Client: My target is the bacterial protein HicA: MPTTLHKLNSKQNKTLEAIFKNPVSASIVWTEVERLLQALGGQIQLGGGSRVSVLLNNTVATFHKPHPRKETDKGAVVAVRKFLKNAGIQP

The starting design is a 94-residue minibinder: SRLKALIREIKSMMRTVRRLLKENLSPEQAENPELRLMFLGILLKKVLRAAGLEEEEGEEGEHMSLEEKERSAAQLRSTAAILLRSVRAARAAQ

Where does it sit?

Consultant: Every structure and outcome here is computed, and none is measured. The binder lays its second helix across the target's strands. Binder F39 is central, resting on target Q43, Q45, S53, V54 and L55. To one side, binder N32, L35 and R36 gather around target V60. To the other, binder M38 and I42 meet target Q45, while binder L43 and K46 meet target Q43. From the third helix, binder T79 hydrogen-bonds to N58 in a target loop.

Client: The start is our incumbent, the design to beat. The first candidate changes binder R to P at position 36 and L to A at position 43. How does it fare?

Consultant: R36 hydrogen-bonds to the backbone of target N58 and leans on V60; binder L43 touches target Q43. The modelled interaction gets much weaker, with no reliable placement of the binder. Proline probably disturbs the helix, but either replacement could be responsible.

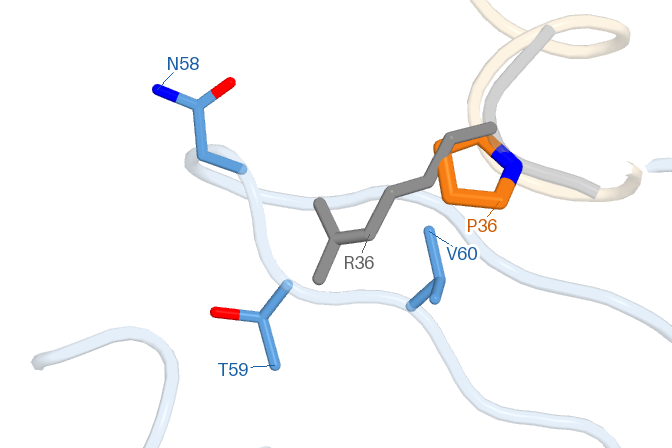
R to P at position 36, overlaid on the incumbent's pose near target N58, T59 and V60, with the old side chain gray, the new one orange and target residues blue. Only one of the repeated predictions is pictured each time, with dashes for its possible hydrogen bonds; some don't hold up in repeat predictions, and the text doesn't count them.

Client: What about G to E at position 58 of the binder?

Consultant: That loop glycine has no lasting contact with the target. The candidate comes out far behind in the prediction, and its pose is uncertain. Contacts don't explain this; perhaps the loop needs glycine's backbone freedom.

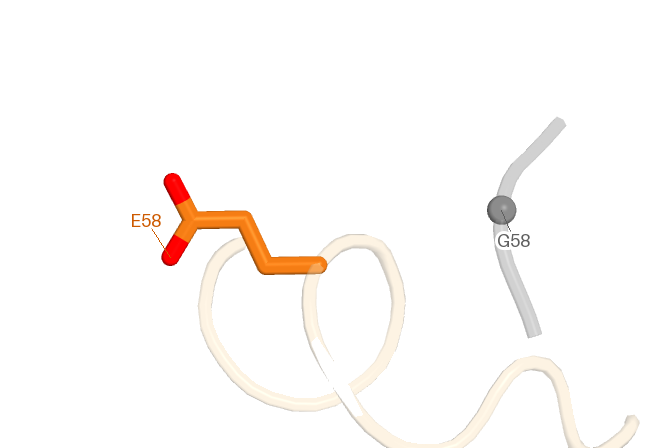
G to E at binder position 58, overlaid on the incumbent's pose, with no target residue close enough to draw.

Client: And F to L at position 39?

Consultant: F39 spans the strands from target Q43 to L55. With leucine, the design is predicted to bind much more weakly and has no clear docking position. Leucine is still hydrophobic, but probably cannot cover the sheet as a broad, flat ring does.

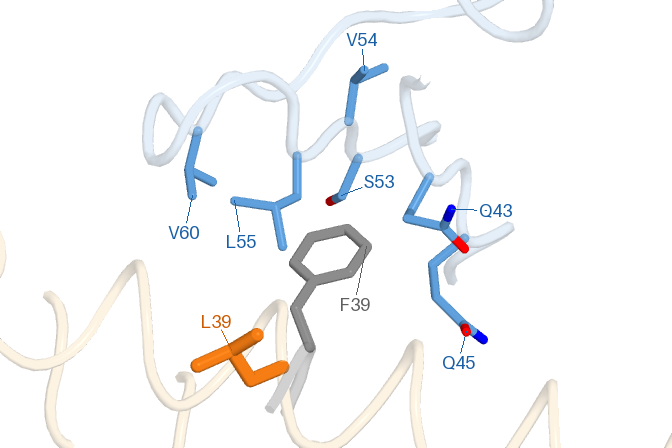
F to L at position 39, with target Q43, Q45, S53, V54, L55 and V60.

Client: How does I to S at position 82 do?

Consultant: I82, in the third helix, only grazes target N58. This candidate is far inferior by the score, with no dependable pose. So slight a contact hardly explains it, though a small polar side chain might loosen the binder's own packing.

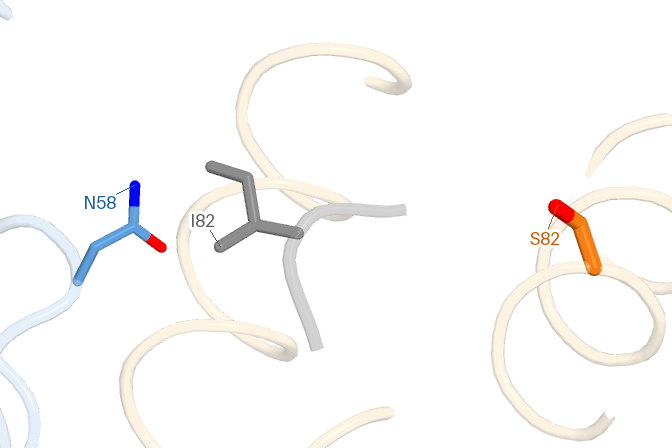
I to S at position 82, overlaid on the incumbent's pose beside target N58.

Client: Suppose we pair L to F at position 35 with L to F at position 43.

Consultant: L35 lies against target S53 and V60, and binder L43 against target Q43. The pair is expected to make a much weaker binder, and its contacts cannot be assigned. The rings may crowd the interface, though this candidate cannot separate their effects.

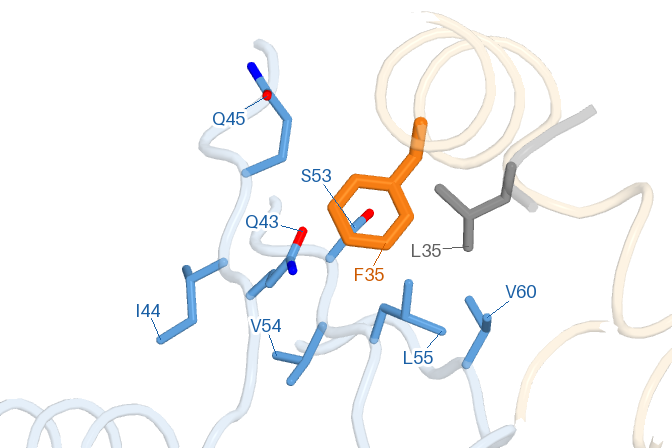
L to F at position 35, with target residues including S53, V54, L55 and V60.

Client: What of L to G at position 35 with F to V at position 39?

Consultant: Between them, the originals cover target Q43, Q45, S53 through L55, and V60. The prediction puts this candidate far behind, without a settled pose. Both replacements remove nonpolar surface and suit a helix less well, so either may contribute.

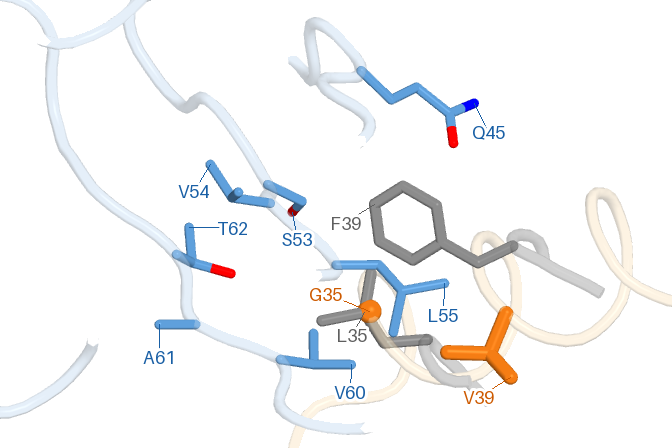
L to G at position 35 and F to V at position 39, with target residues including Q45, S53, L55 and V60.

Client: And I to V at position 82?

Consultant: This shortens the residue that brushes target N58. The modelled interaction gets much weaker, and the placement becomes unreliable. Valine is nonpolar too, so isoleucine's exact size or shape may matter, for reasons the target contacts don't reveal.

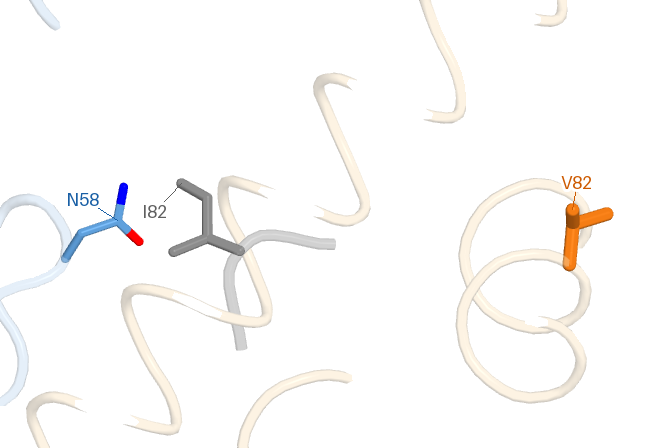
I to V at position 82, overlaid on the incumbent's pose beside target N58.

Client: Next is N to I at position 32 with R to L at position 36.

Consultant: Both originals touch target V60, and the arginine also bonds to the backbone of target N58. The candidate is inferior by the score, with no trustworthy pose. Simply offering V60 greasier neighbours seems insufficient, though neither replacement is assessed alone.

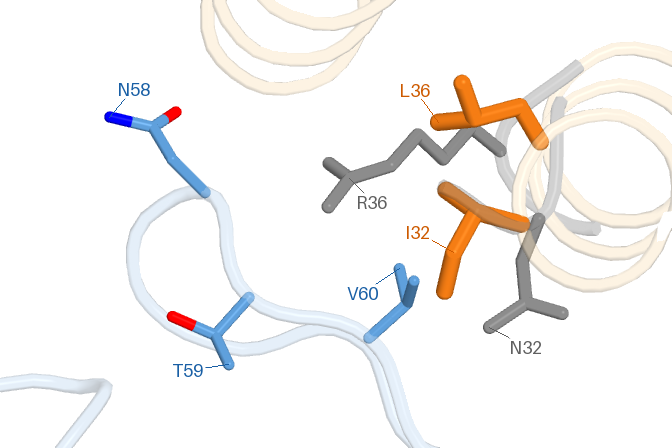
N to I at position 32 and R to L at position 36, with target N58, T59 and V60.

Client: What does L to F at position 35 do by itself?

Consultant: L35 sits on target S53 and V60. The candidate is predicted to bind much more weakly, and its position is unresolved. The ring is probably too bulky here, which could be enough to explain the earlier double-phenylalanine result.

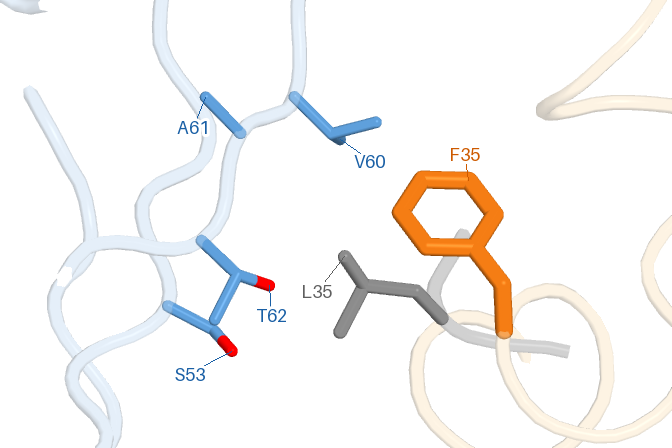
L to F at position 35, overlaid on the incumbent's pose near target S53, V60, A61 and T62.

Client: How about F to S at position 39?

Consultant: This replaces the central ring lying across the target's strands. The design falls far behind in the prediction, with no convincing pose. As with leucine, lost coverage is the likely cause, and serine gives up hydrophobic character as well.

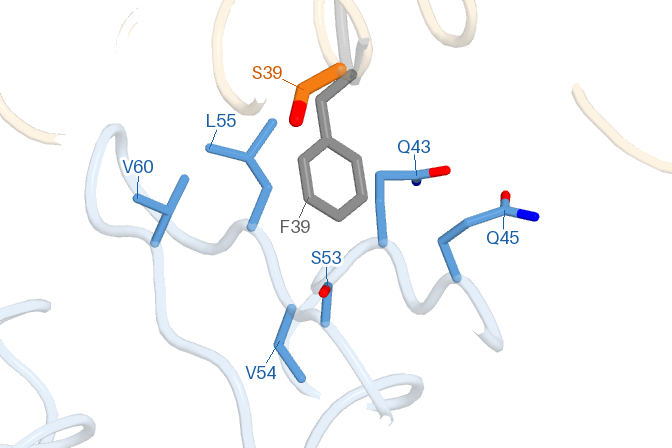
F to S at position 39, overlaid on the incumbent's pose near target Q43, Q45, S53, V54, L55 and V60.

Client: And L to I at position 43?

Consultant: Binder L43 rests against target Q43. The isoleucine version is expected to be a much weaker binder and cannot be placed with confidence. The size is unchanged, so branching next to the backbone may fit this helical position poorly.

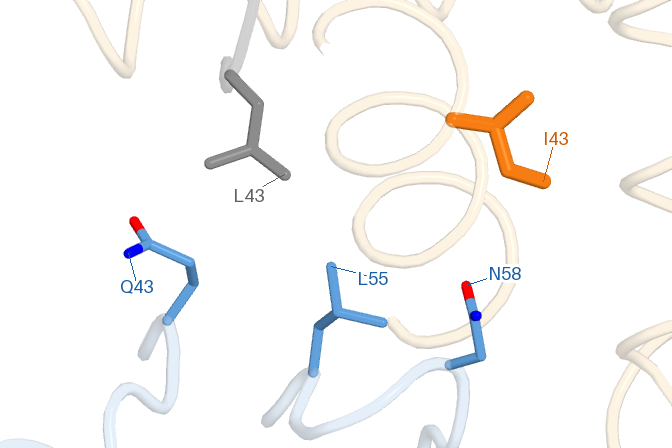
L to I at binder position 43, overlaid on the incumbent's pose near target Q43, L55 and N58.

Client: What happens with R to H at position 36?

Consultant: R36 supplies the hydrogen bond to target N58's backbone and touches V60. The modelled interaction gets stronger, and this candidate becomes the incumbent. H36 lacks that bond but nestles against target L55, N58 and V60, while binder I82 now rests on target N58. A compact ring probably fits this patch better than a long, flexible arginine.

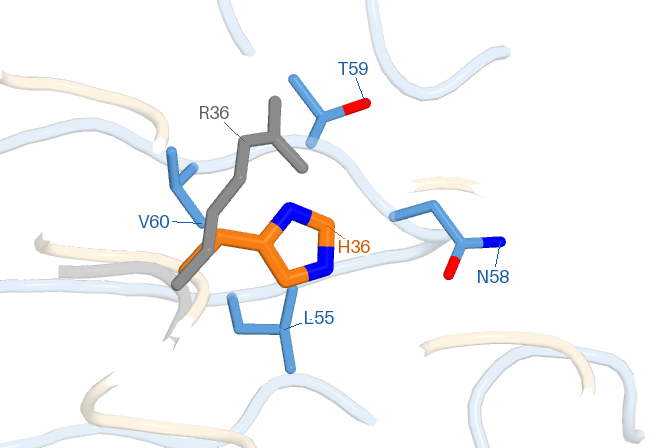
R to H at position 36, with target L55, N58, T59 and V60.

Client: Keeping H36, what about L to N at position 43 with K to M at position 69?

Consultant: L43 touches target Q43, while binder K69, in the third helix, has no regular target partner. The pair comes out ahead in the prediction, and both replacements join the incumbent. Binder N43 hydrogen-bonds to target Q43, and binder K46 loses its bond to that residue. F39 now also reaches target V60, whereas H36 leaves target L55 and I82 eases off target N58. Pairing two amides plausibly helps. M69 makes no lasting target contact but might stabilize the binder, so neither replacement gets sole credit.

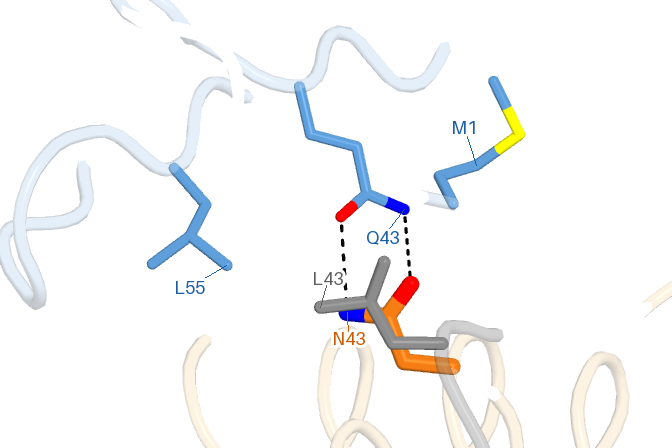
L to N at binder position 43, with target M1, Q43 and L55.

Client: On that incumbent, how does E to K at position 31 fare?

Consultant: E31, in the second helix, has no consistent contact with the target. The candidate is far inferior by the score, and its pose is in doubt. Contacts offer no explanation, although reversing a charge near the start of a helix could destabilize it.

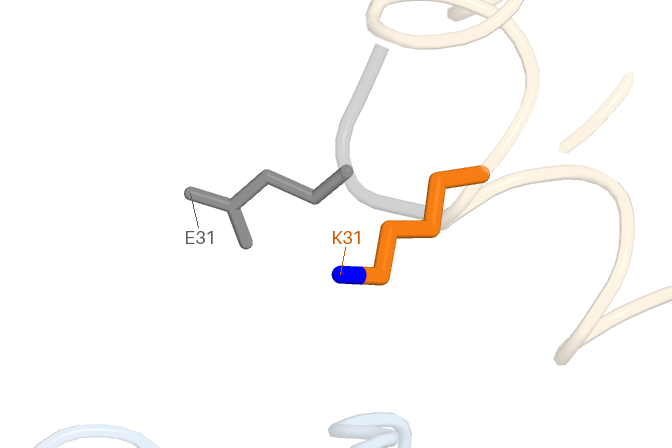
E to K at position 31, overlaid on the incumbent's pose, with no target residue close enough to draw.

Client: And R to I at position 91?

Consultant: R91 lies near the end of the third helix, without a stable target contact. The candidate is predicted to bind more tightly and becomes the incumbent. I91 has no such contact either, so any benefit is presumably indirect.

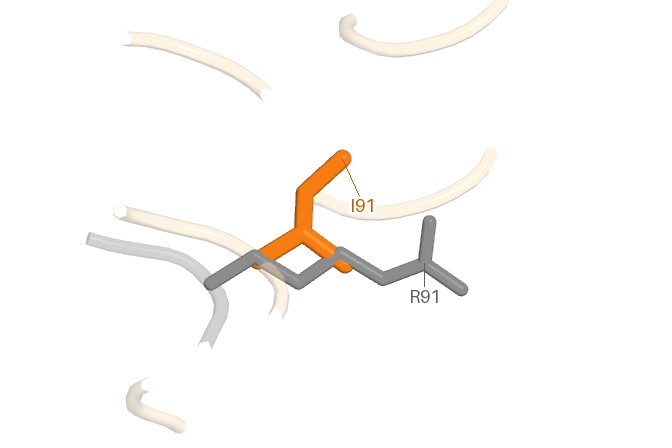
R to I at position 91, with no target residue close enough to draw.

Client: What does L to F at position 35 do in this background?

Consultant: L35 now touches target V60 and A61. The modelled interaction again gets much weaker, leaving no reliable pose. The same result in both backgrounds suggests that the space suits leucine better than a rigid ring.

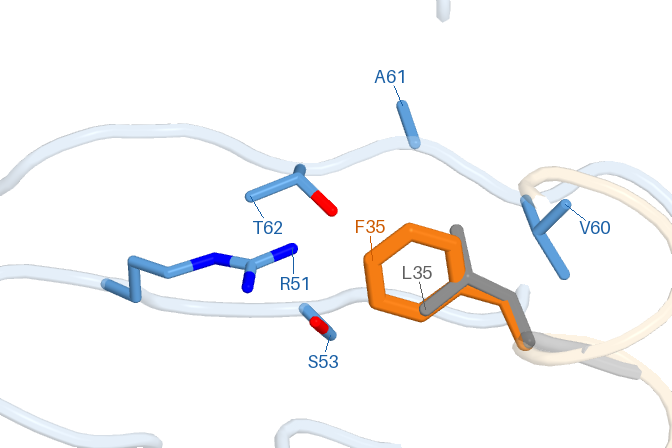
L to F at position 35, overlaid on the incumbent's pose near target R51, S53, V60, A61 and T62.

Client: Consider H to N at position 36 with F to Y at position 39.

Consultant: H36 lies on target N58 and V60, and binder F39 covers the central strands. This candidate comes out far behind in the prediction, with its placement unclear. Tyrosine's hydroxyl may be awkward to bury, but the pair doesn't isolate that effect.

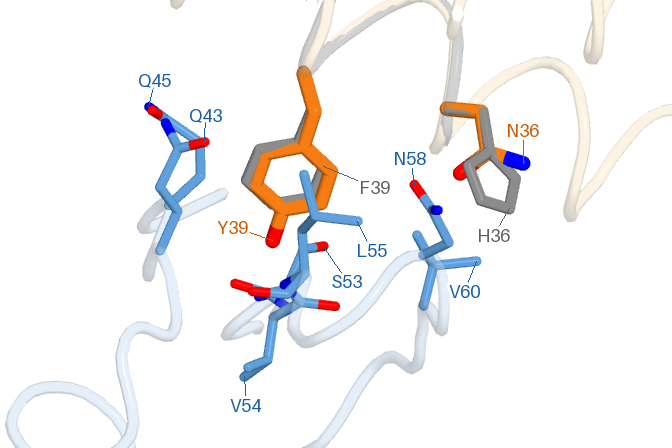
H to N at position 36 and F to Y at position 39, overlaid on the incumbent's pose near target residues including Q45, L55, N58 and V60.

Client: And H to N at position 36 alone?

Consultant: Only the ring against target N58 and V60 is exchanged. The result is expected to be a much weaker binder. N36 keeps the contact with target V60 but loses N58, suggesting that a small amide cannot bridge them as histidine does. This replacement could account for the previous result, so tyrosine's own effect stays unknown.

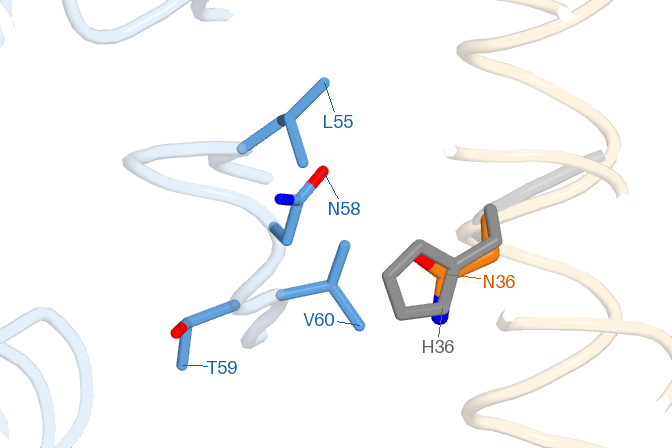
H to N at position 36, with target L55, N58, T59 and V60.

Client: Which design ranks highest overall?

Consultant: The incumbent carrying H36, N43, M69 and I91, which is far superior to the start by the score: SRLKALIREIKSMMRTVRRLLKENLSPEQAENPELHLMFLGINLKKVLRAAGLEEEEGEEGEHMSLEEMERSAAQLRSTAAILLRSVRAAIAAQ

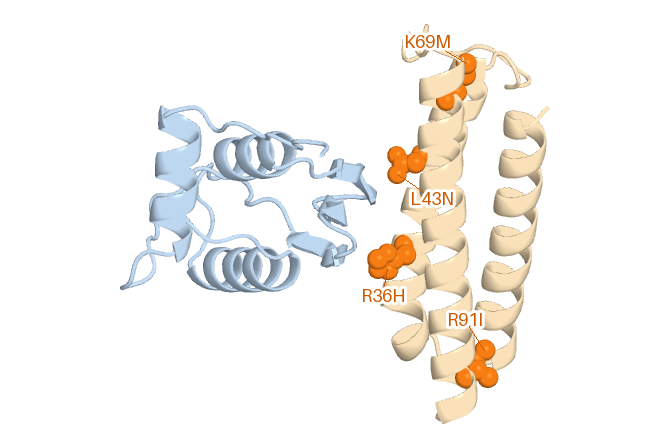
The whole final complex, with the target pale blue, the binder pale orange and side chains that differ from the start as orange spheres.

Client: So what does this target want from a binder?

Consultant: The predictions favor a helix lying across the strands, with phenylalanine at binder position 39 covering the centre. They favor leucine at 35 against target V60 and A61, and histidine at 36 bridging target N58 and V60. Asparagine at 43 offers target Q43 a hydrogen bond, although its advantage appears only alongside binder M69. Binder N32 on target V60, and binder M38 and I42 on target Q45, complete the interface, but none is varied alone.

The predictions disfavor smaller side chains at 39, phenylalanine at 35, asparagine at 36 and isoleucine at 43. Beyond the main interface, they favor binder I91 and keeping E31, G58 and I82, so avoid assuming that a residue with little target contact is free to change.